A nanobody against a Thermus DUF4388 domain-containing protein

The surface this nanobody covers is built from helices, neighbouring strands and loops, with hydrophobic side chains lying among polar and charged ones. It belongs to a DUF4388 domain-containing protein from Thermus, and the sequence shown may be just one domain. Every structure and outcome here is inferred by computation, and none is measured.

Target: MALFGSLDALPLEELLQLLAHKEGALEIWNLKDIPATTIYLKPGYIRSVDQGGRPLEALSAKATLQALLRARRGSFEFLPGAKPKHKVRLN

Starting nanobody: QVQLQESGGGLVQAGGSLRLSCAASGNTISDYDMGWYRQAPGKERELVASILVFGFTNYADSVKGRFTISRDNAKNTVYLQMNSLKPEDTAVYYCAAVDDFFRLGLGSGEDEYAYWGQGTQVTVSS

Numbering is sequential along each chain, not by an antibody scheme. On the target, the helices supply Glu13, Leu16, Gln17, Ala20, Ala58, Ala61, Lys62, Leu65, Gln66 and Leu69, the strands Leu41, Tyr45 and Ile46, and the loops Gly44 and Leu90. All replacements are in the binder's CDR loops. Each mutant is made from the running best and compared with it, beginning with the starting nanobody, which cannot be placed reliably on the target.

1. What happens with p.Asp31Glu in CDR1 and p.Gly55Asp and p.Phe56Asn in CDR2? Computed binding goes down. The mutant lengthens one acid, adds another and gives up an aromatic ring, but its placement is as uncertain as the parent's, so no contact explains the decline.

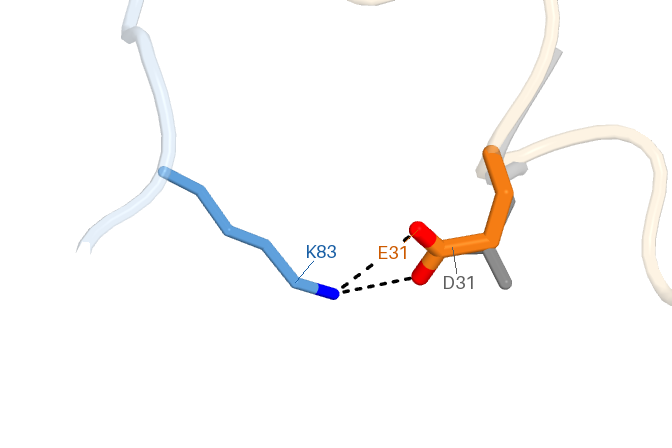
p.Asp31Glu near target Lys83, with the old binder laid onto the new pose; close-ups show old side chains in gray, new ones in orange and target residues in blue. These views use one predicted model apiece and draw its polar contacts as dashes; some don't hold up in repeat predictions, and the text doesn't count them.

2. How does the binder respond to p.Gly55Asn in CDR2 with p.Leu104Trp in CDR3? It underperforms in silico. Both side chains grow, yet no dependable binding arrangement emerges, and the starting sequence remains the running best.

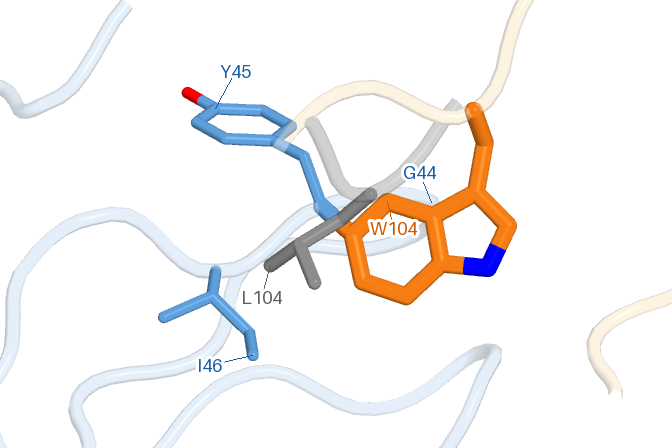
p.Leu104Trp with target Gly44, Tyr45 and Ile46, the old binder laid onto the new pose.

3. What about p.Phe56Trp in CDR2, together with p.Phe102Trp and p.Gly105Asn in CDR3? This mutant scores below the running best. Larger rings offer more surface to bury, but with the binder's position still unresolved, there are no trustworthy contacts to interpret.

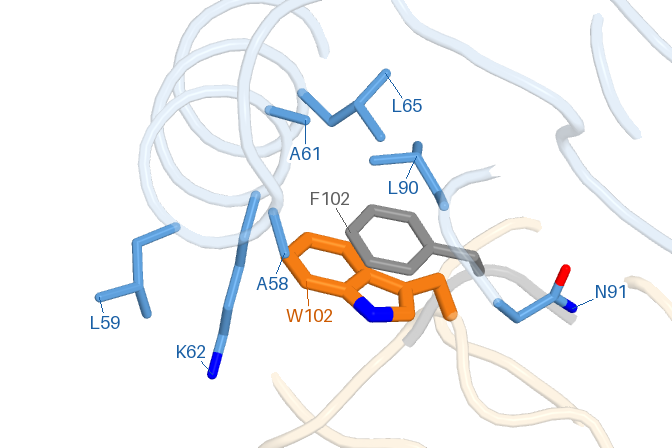
p.Phe102Trp among target Ala58, Ala61, Lys62, Leu65 and Leu90.

4. What do p.Gly55Ser and p.Phe56Ile do in CDR2? The pair is predicted to stabilize the complex and is carried forward. The binder now has a defined position. Ser55 hydrogen-bonds to and rests against target Glu13, and makes a backbone hydrogen bond to Gln17, while Ile56 lies against Gln17. A small hydroxyl side chain plausibly suits the acid, though the two replacements share the credit.

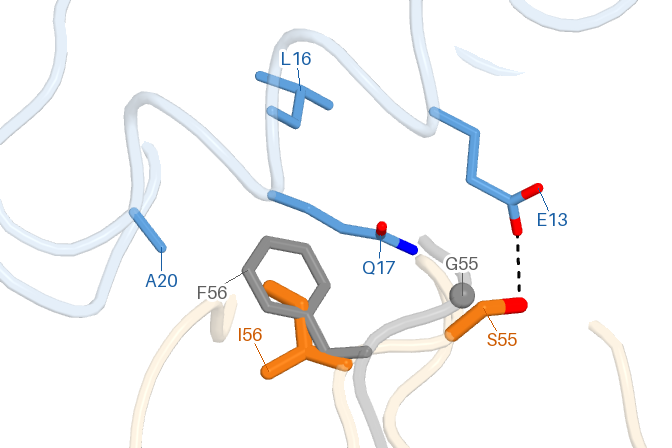
p.Gly55Ser and p.Phe56Ile beside target Glu13, Leu16, Gln17 and Ala20.

5. Where do p.Gly105Ser and p.Glu110Pro take CDR3? Predicted affinity increases, and both stay. Binder residue 105 keeps its main-chain hydrogen bond with the backbone of target Gly44, and residue 110 makes no lasting contact in either form. Since these contacts are unchanged, the gain may come from a less flexible loop.

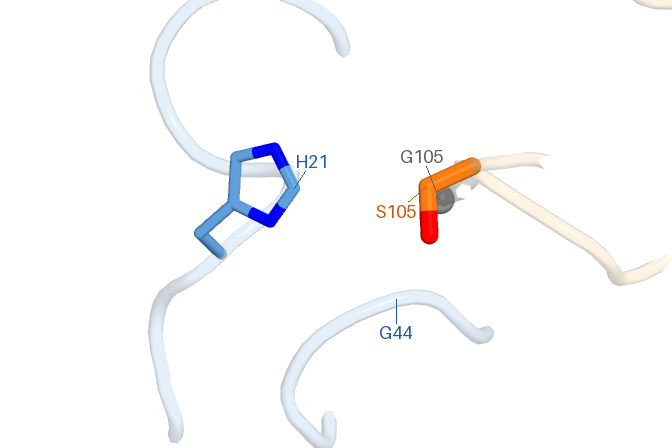
p.Gly105Ser near target His21 and Gly44.

6. What follows from p.Leu106Pro, one step along CDR3? The mutant outperforms the running best in silico and takes its place. Neither side chain engages the target steadily. Elsewhere, binder Ser30 gains a backbone hydrogen bond to target Gln66, while binder Asp31 loses its packing and salt bridge with Lys62. Proline restricts the backbone, so it may help by shaping the loop.

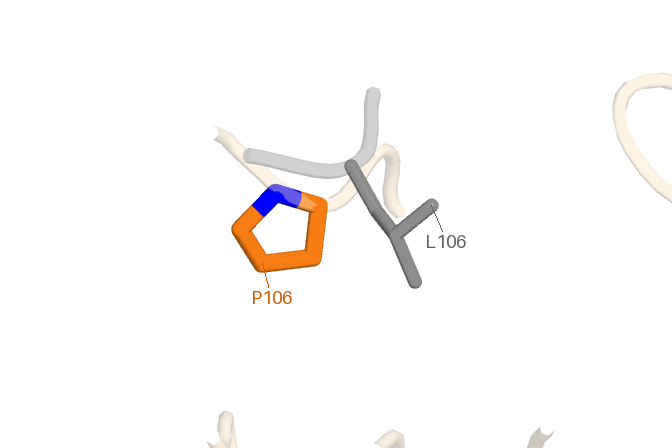
p.Leu106Pro, with no target residue close enough to draw.

7. How do p.Asp31Leu in CDR1 and p.Ser55Gly in CDR2 fare? Computed binding goes down. Leu31 only grazes target Gln66, as the aspartate did, and binder Ser30 trades its backbone hydrogen bond to Gln66 for a side-chain one. Gly55 gives up serine's hydrogen bonds to Glu13 and Gln17 and merely brushes them, which is the likelier cost.

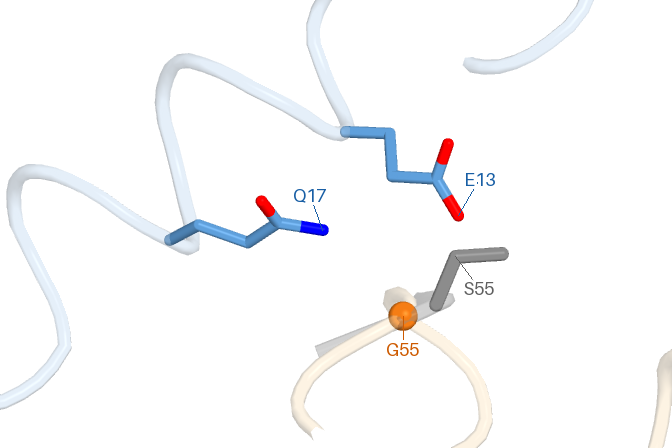
p.Ser55Gly beside target Glu13 and Gln17.

8. And if p.Asp31Leu comes with p.Glu112Gln in CDR3? Predicted affinity increases, giving a new running best. Leu31 still just skims target Gln66, binder Ser30 makes the same hydrogen-bond switch, and residue 112 has no persistent contact before or after. Two negative charges are gone, but the contacts do not clearly explain the gain. The result does strengthen the suspicion that losing Ser55 hurt the previous mutant.

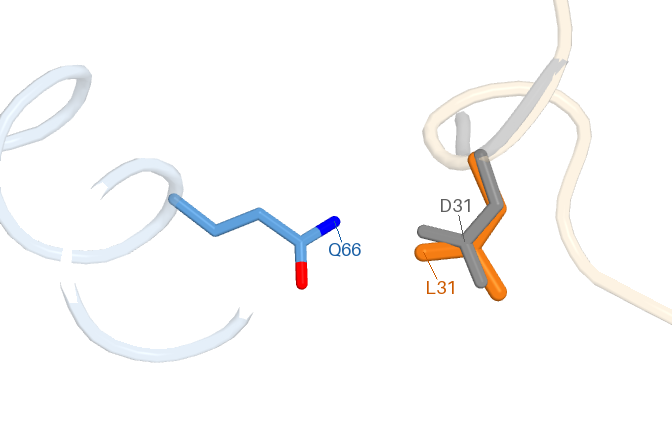
p.Asp31Leu next to target Gln66.

9. What comes of p.Asp111Ser and p.Tyr113Phe, late in CDR3? They are predicted to destabilize the complex greatly. Neither position holds the target, before or after, so the effect seems indirect. Binder Asp100 gains a hydrogen bond to target Asn91 and binder Leu104 reaches Leu16, but in CDR2, Phe54 loses its backbone hydrogen bond to Gln17 and Ser55 its packing against Glu13.

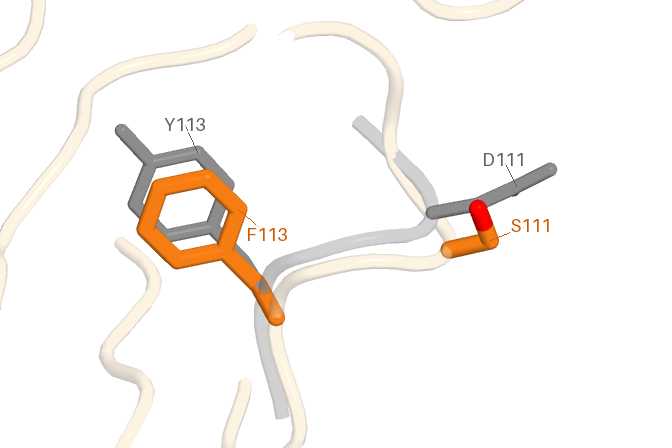
p.Asp111Ser and p.Tyr113Phe, with no target residue within drawing range.

10. What does p.Gly109Arg do in the same loop? Computed binding stays about level, and the running best is unchanged. Like the glycine, the arginine finds no regular partner on the target. Binder Ser105 now leans against target Gly44, with no evident benefit.

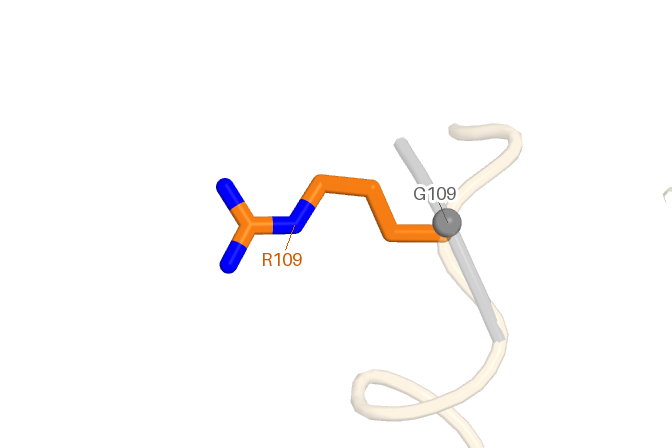
p.Gly109Arg, with no target residue near enough to show.

11. How does CDR2 take p.Phe54Ser with p.Ile56Met? Predicted affinity decreases sharply, and the binder can no longer be placed with confidence. Phe54 had nestled among target Leu16, Ile46, Leu65 and Leu69, with a backbone hydrogen bond to Gln17, and Ile56 had touched Gln17. Serine is probably too small and polar for that hydrophobic cluster, although methionine may contribute to the loss.

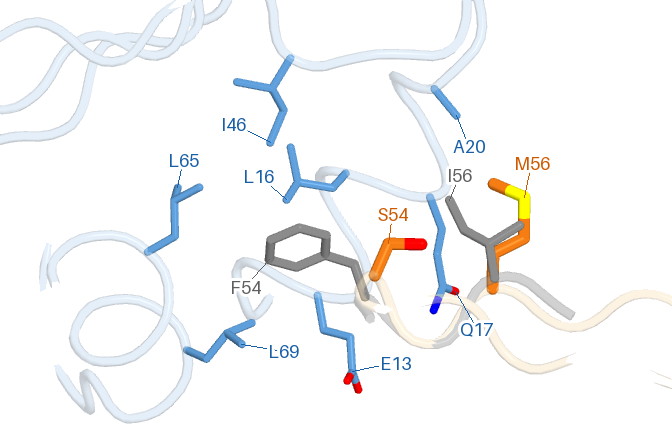
p.Phe54Ser and p.Ile56Met laid onto the earlier pose, with target Leu16, Gln17, Ile46, Leu65 and Leu69.

12. What is the effect of p.Val53Lys and p.Ser55Lys in CDR2? The mutant scores far below the running best. Lysines might seem natural partners for target Glu13, yet neither makes a stable contact. Val53's light touch on Glu13 disappears, as do Ser55's contacts with Glu13 and Gln17. The hydrogen bonds from binder Ser30 to Gln66 and Phe54 to Gln17 also go, suggesting that long, charged side chains fit poorly here.

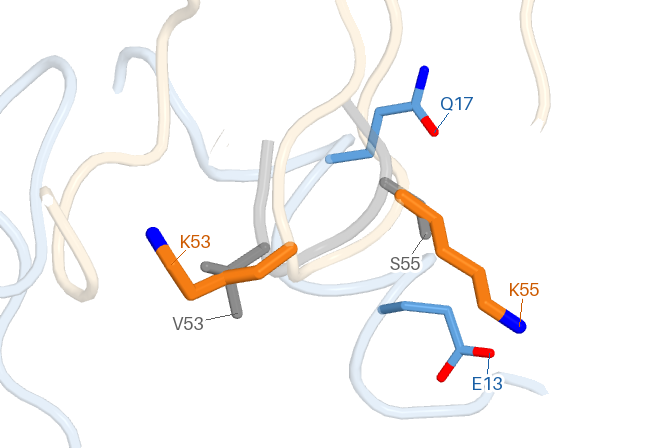
p.Val53Lys and p.Ser55Lys near target Glu13 and Gln17.

13. What happens with p.Ile56Leu in CDR2 and p.Leu104Met in CDR3? Computed binding drops steeply, leaving no reliable placement. Ile56 had met target Gln17, while Leu104 had fitted against Ala20, Gly44, Tyr45 and Ile46 and shared a backbone hydrogen bond with Gly44. Both replacements preserve hydrophobicity, so shape probably matters at one position or both.

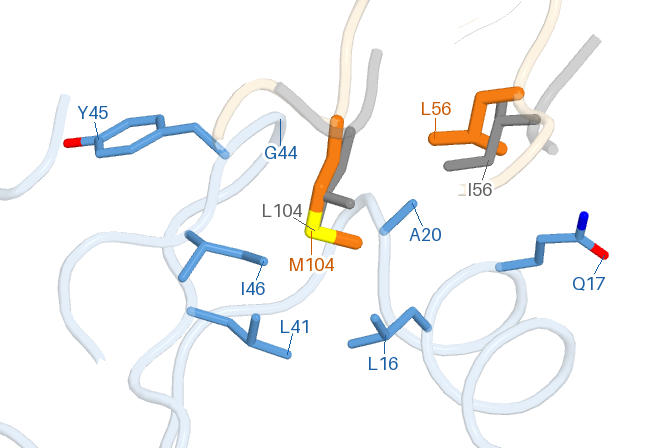
p.Ile56Leu and p.Leu104Met with target Gln17, Ala20, Gly44, Tyr45 and Ile46.

14. How does CDR3 fare with p.Phe101His, p.Phe102Ile and p.Arg103His? It underperforms by a wide margin in silico, and the binding arrangement becomes uncertain. Phe101 had covered target Lys62, Leu65 and Gln66. Phe102 had paired backbones with Ile46 and packed against Ile46, Ala58, Ala61, Lys62, Leu65 and Leu90, whereas Arg103 only brushed Gly44 and Tyr45. Losing two nonpolar rings is the likeliest cause.

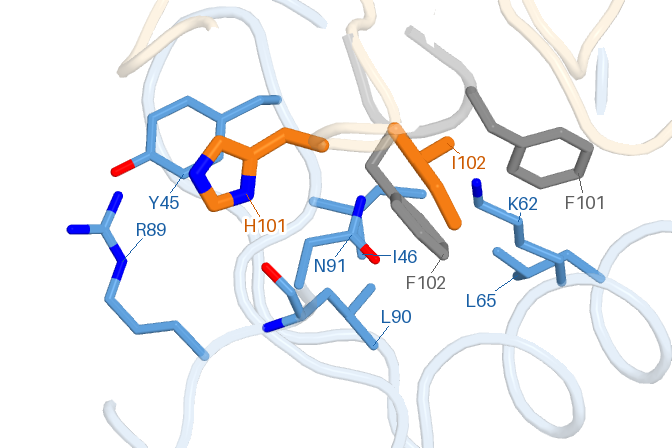
p.Phe101His and p.Phe102Ile near target Ile46, Lys62, Leu65 and Leu90.

15. What about p.Phe102Tyr, p.Leu104Gln and p.Ser105Asn in CDR3? These are predicted to destabilize the complex severely, and the binder's position is again unresolved. The original residues had held backbone hydrogen bonds to target Ile46 and Gly44, with Phe102 and Leu104 covering largely nonpolar surface. Burying a hydroxyl or amide there could be costly, but no single replacement can be blamed.

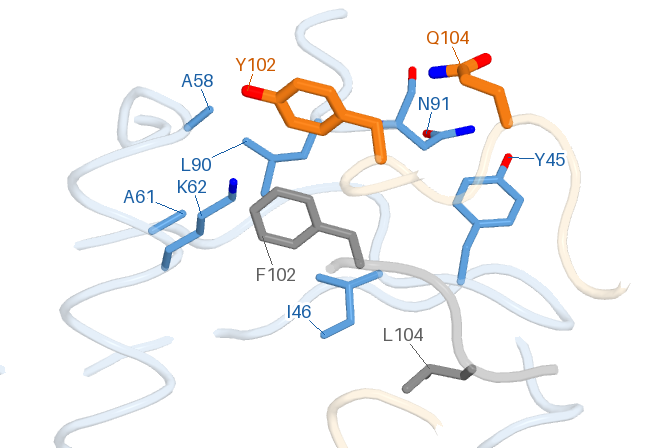
p.Phe102Tyr and p.Leu104Gln laid onto the earlier pose, with target Tyr45, Ile46, Ala61, Lys62 and Leu90.

16. Where do p.Gly107Ile, p.Ser108Thr and p.Asp111Ser in CDR3 lead? The mutant scores above the running best, and all three are kept. None of these positions contacts the target consistently, before or after, though binder Ser105 gains packing against target Gly44. Two beta-branched residues may steady the loop. Ser111 is tolerated here, which casts suspicion on p.Tyr113Phe in mutant 9.

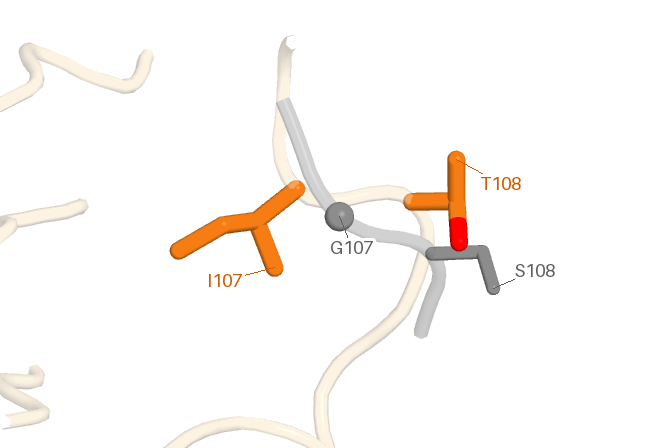
p.Gly107Ile and p.Ser108Thr, with no target residue close enough to appear.

17. What results from p.Leu31Tyr in CDR1 with p.Phe102Asn in CDR3? Predicted affinity decreases. Tyr31 packs against target Lys62 and Gln66, where leucine only grazed Gln66. Asn102 keeps the backbone pairing with Ile46, adds a hydrogen bond to that backbone and still touches Ile46 and Leu90, but leaves Ala58, Ala61, Lys62 and Leu65. Binder Phe101 shifts from Gln66 toward Ala61 and Leu90, and Ser30 returns to a backbone bond with Gln66. The new contacts apparently cannot make up for the missing ring.

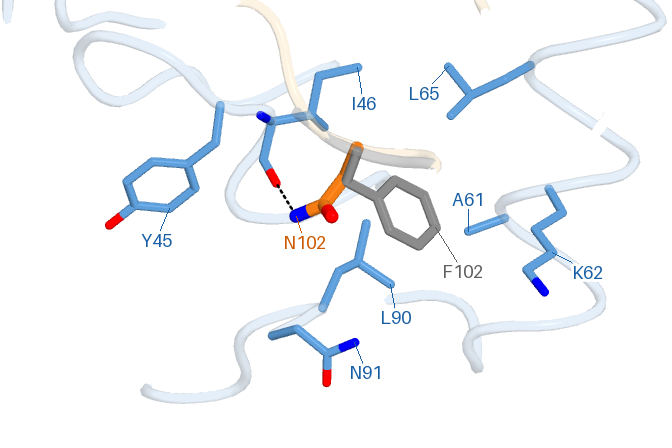
p.Phe102Asn among target Ile46, Ala61, Lys62, Leu65 and Leu90.

18. How do p.Phe101Gln, p.Phe102Tyr and p.Arg103Leu perform in CDR3? Computed binding falls a long way, and no dependable placement survives. Arg103 had little contact to lose, but both phenylalanines had packed around target Lys62 and Leu65. Making them more polar probably hurts, although tyrosine at 102 is never tested alone.

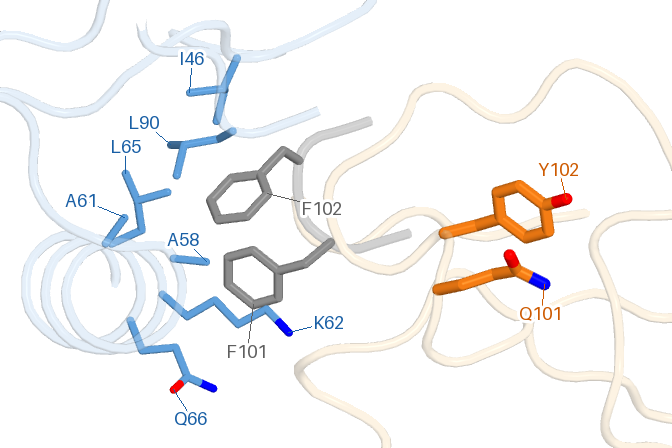
p.Phe101Gln and p.Phe102Tyr laid onto the earlier pose, with target Ile46, Lys62, Leu65, Gln66 and Leu90.

19. What does p.Ile56Tyr do by itself in CDR2? It underperforms in silico and is not kept. Tyrosine lies against target Gln17 as isoleucine did, but neighbouring binder Ser55 loses its packing against Glu13. The bulkier ring may nudge the loop out of place.

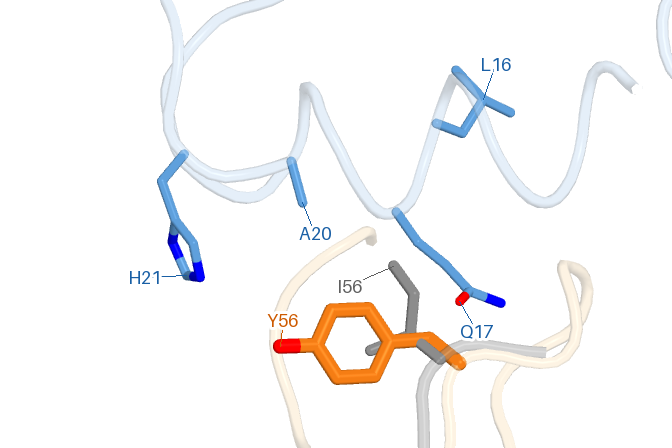
p.Ile56Tyr beside target Leu16, Gln17, Ala20 and His21.

The best design overall is mutant 16, which scores far above the start and has a confidently predicted interface. It carries p.Asp31Leu, p.Gly55Ser, p.Phe56Ile, p.Gly105Ser, p.Leu106Pro, p.Gly107Ile, p.Ser108Thr, p.Glu110Pro, p.Asp111Ser and p.Glu112Gln.

Final nanobody: QVQLQESGGGLVQAGGSLRLSCAASGNTISLYDMGWYRQAPGKERELVASILVFSITNYADSVKGRFTISRDNAKNTVYLQMNSLKPEDTAVYYCAAVDDFFRLSPITGPSQYAYWGQGTQVTVSS

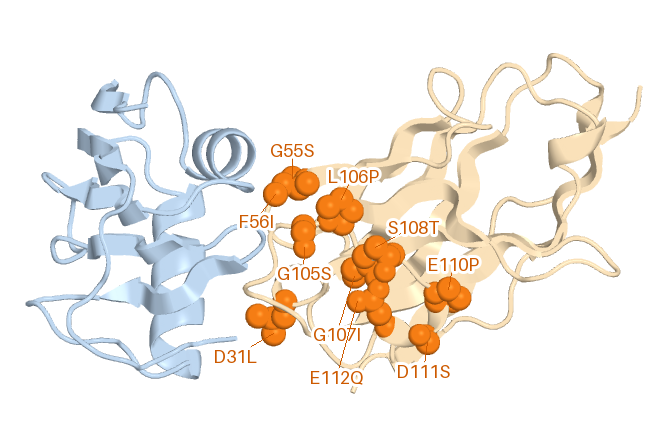
The whole final complex, with the target pale blue, the binder pale orange and side chains that differ from the start as orange spheres.

For this target, the predictions favor a hydrophobic core of four binder residues: Phe54 among target Leu16, Ile46, Leu65 and Leu69; Phe101 across Lys62, Leu65 and Gln66; Phe102 between Ile46, Leu90 and the Ala58 to Leu65 helix; and Leu104 against Ala20 and Gly44 to Ile46. Backbone hydrogen bonds from binder 102 to target Ile46, and from 104 and 105 to Gly44, align CDR3.

Around that core, they favor a small hydroxyl at binder 55 for target Glu13 and isoleucine at 56 for Gln17. Binder Ser30 hydrogen-bonds to Gln66, and Asp99 forms a salt bridge with Lys62, though neither is varied. Away from the contact surface, CDR3 appears to benefit from prolines and beta-branched residues.

The predictions argue against tyrosine at 56 and, from combined replacements only, against glycine at 55, lysines at 53 and 55, losing Tyr113, and shrinking, reshaping or adding polarity to the four core side chains.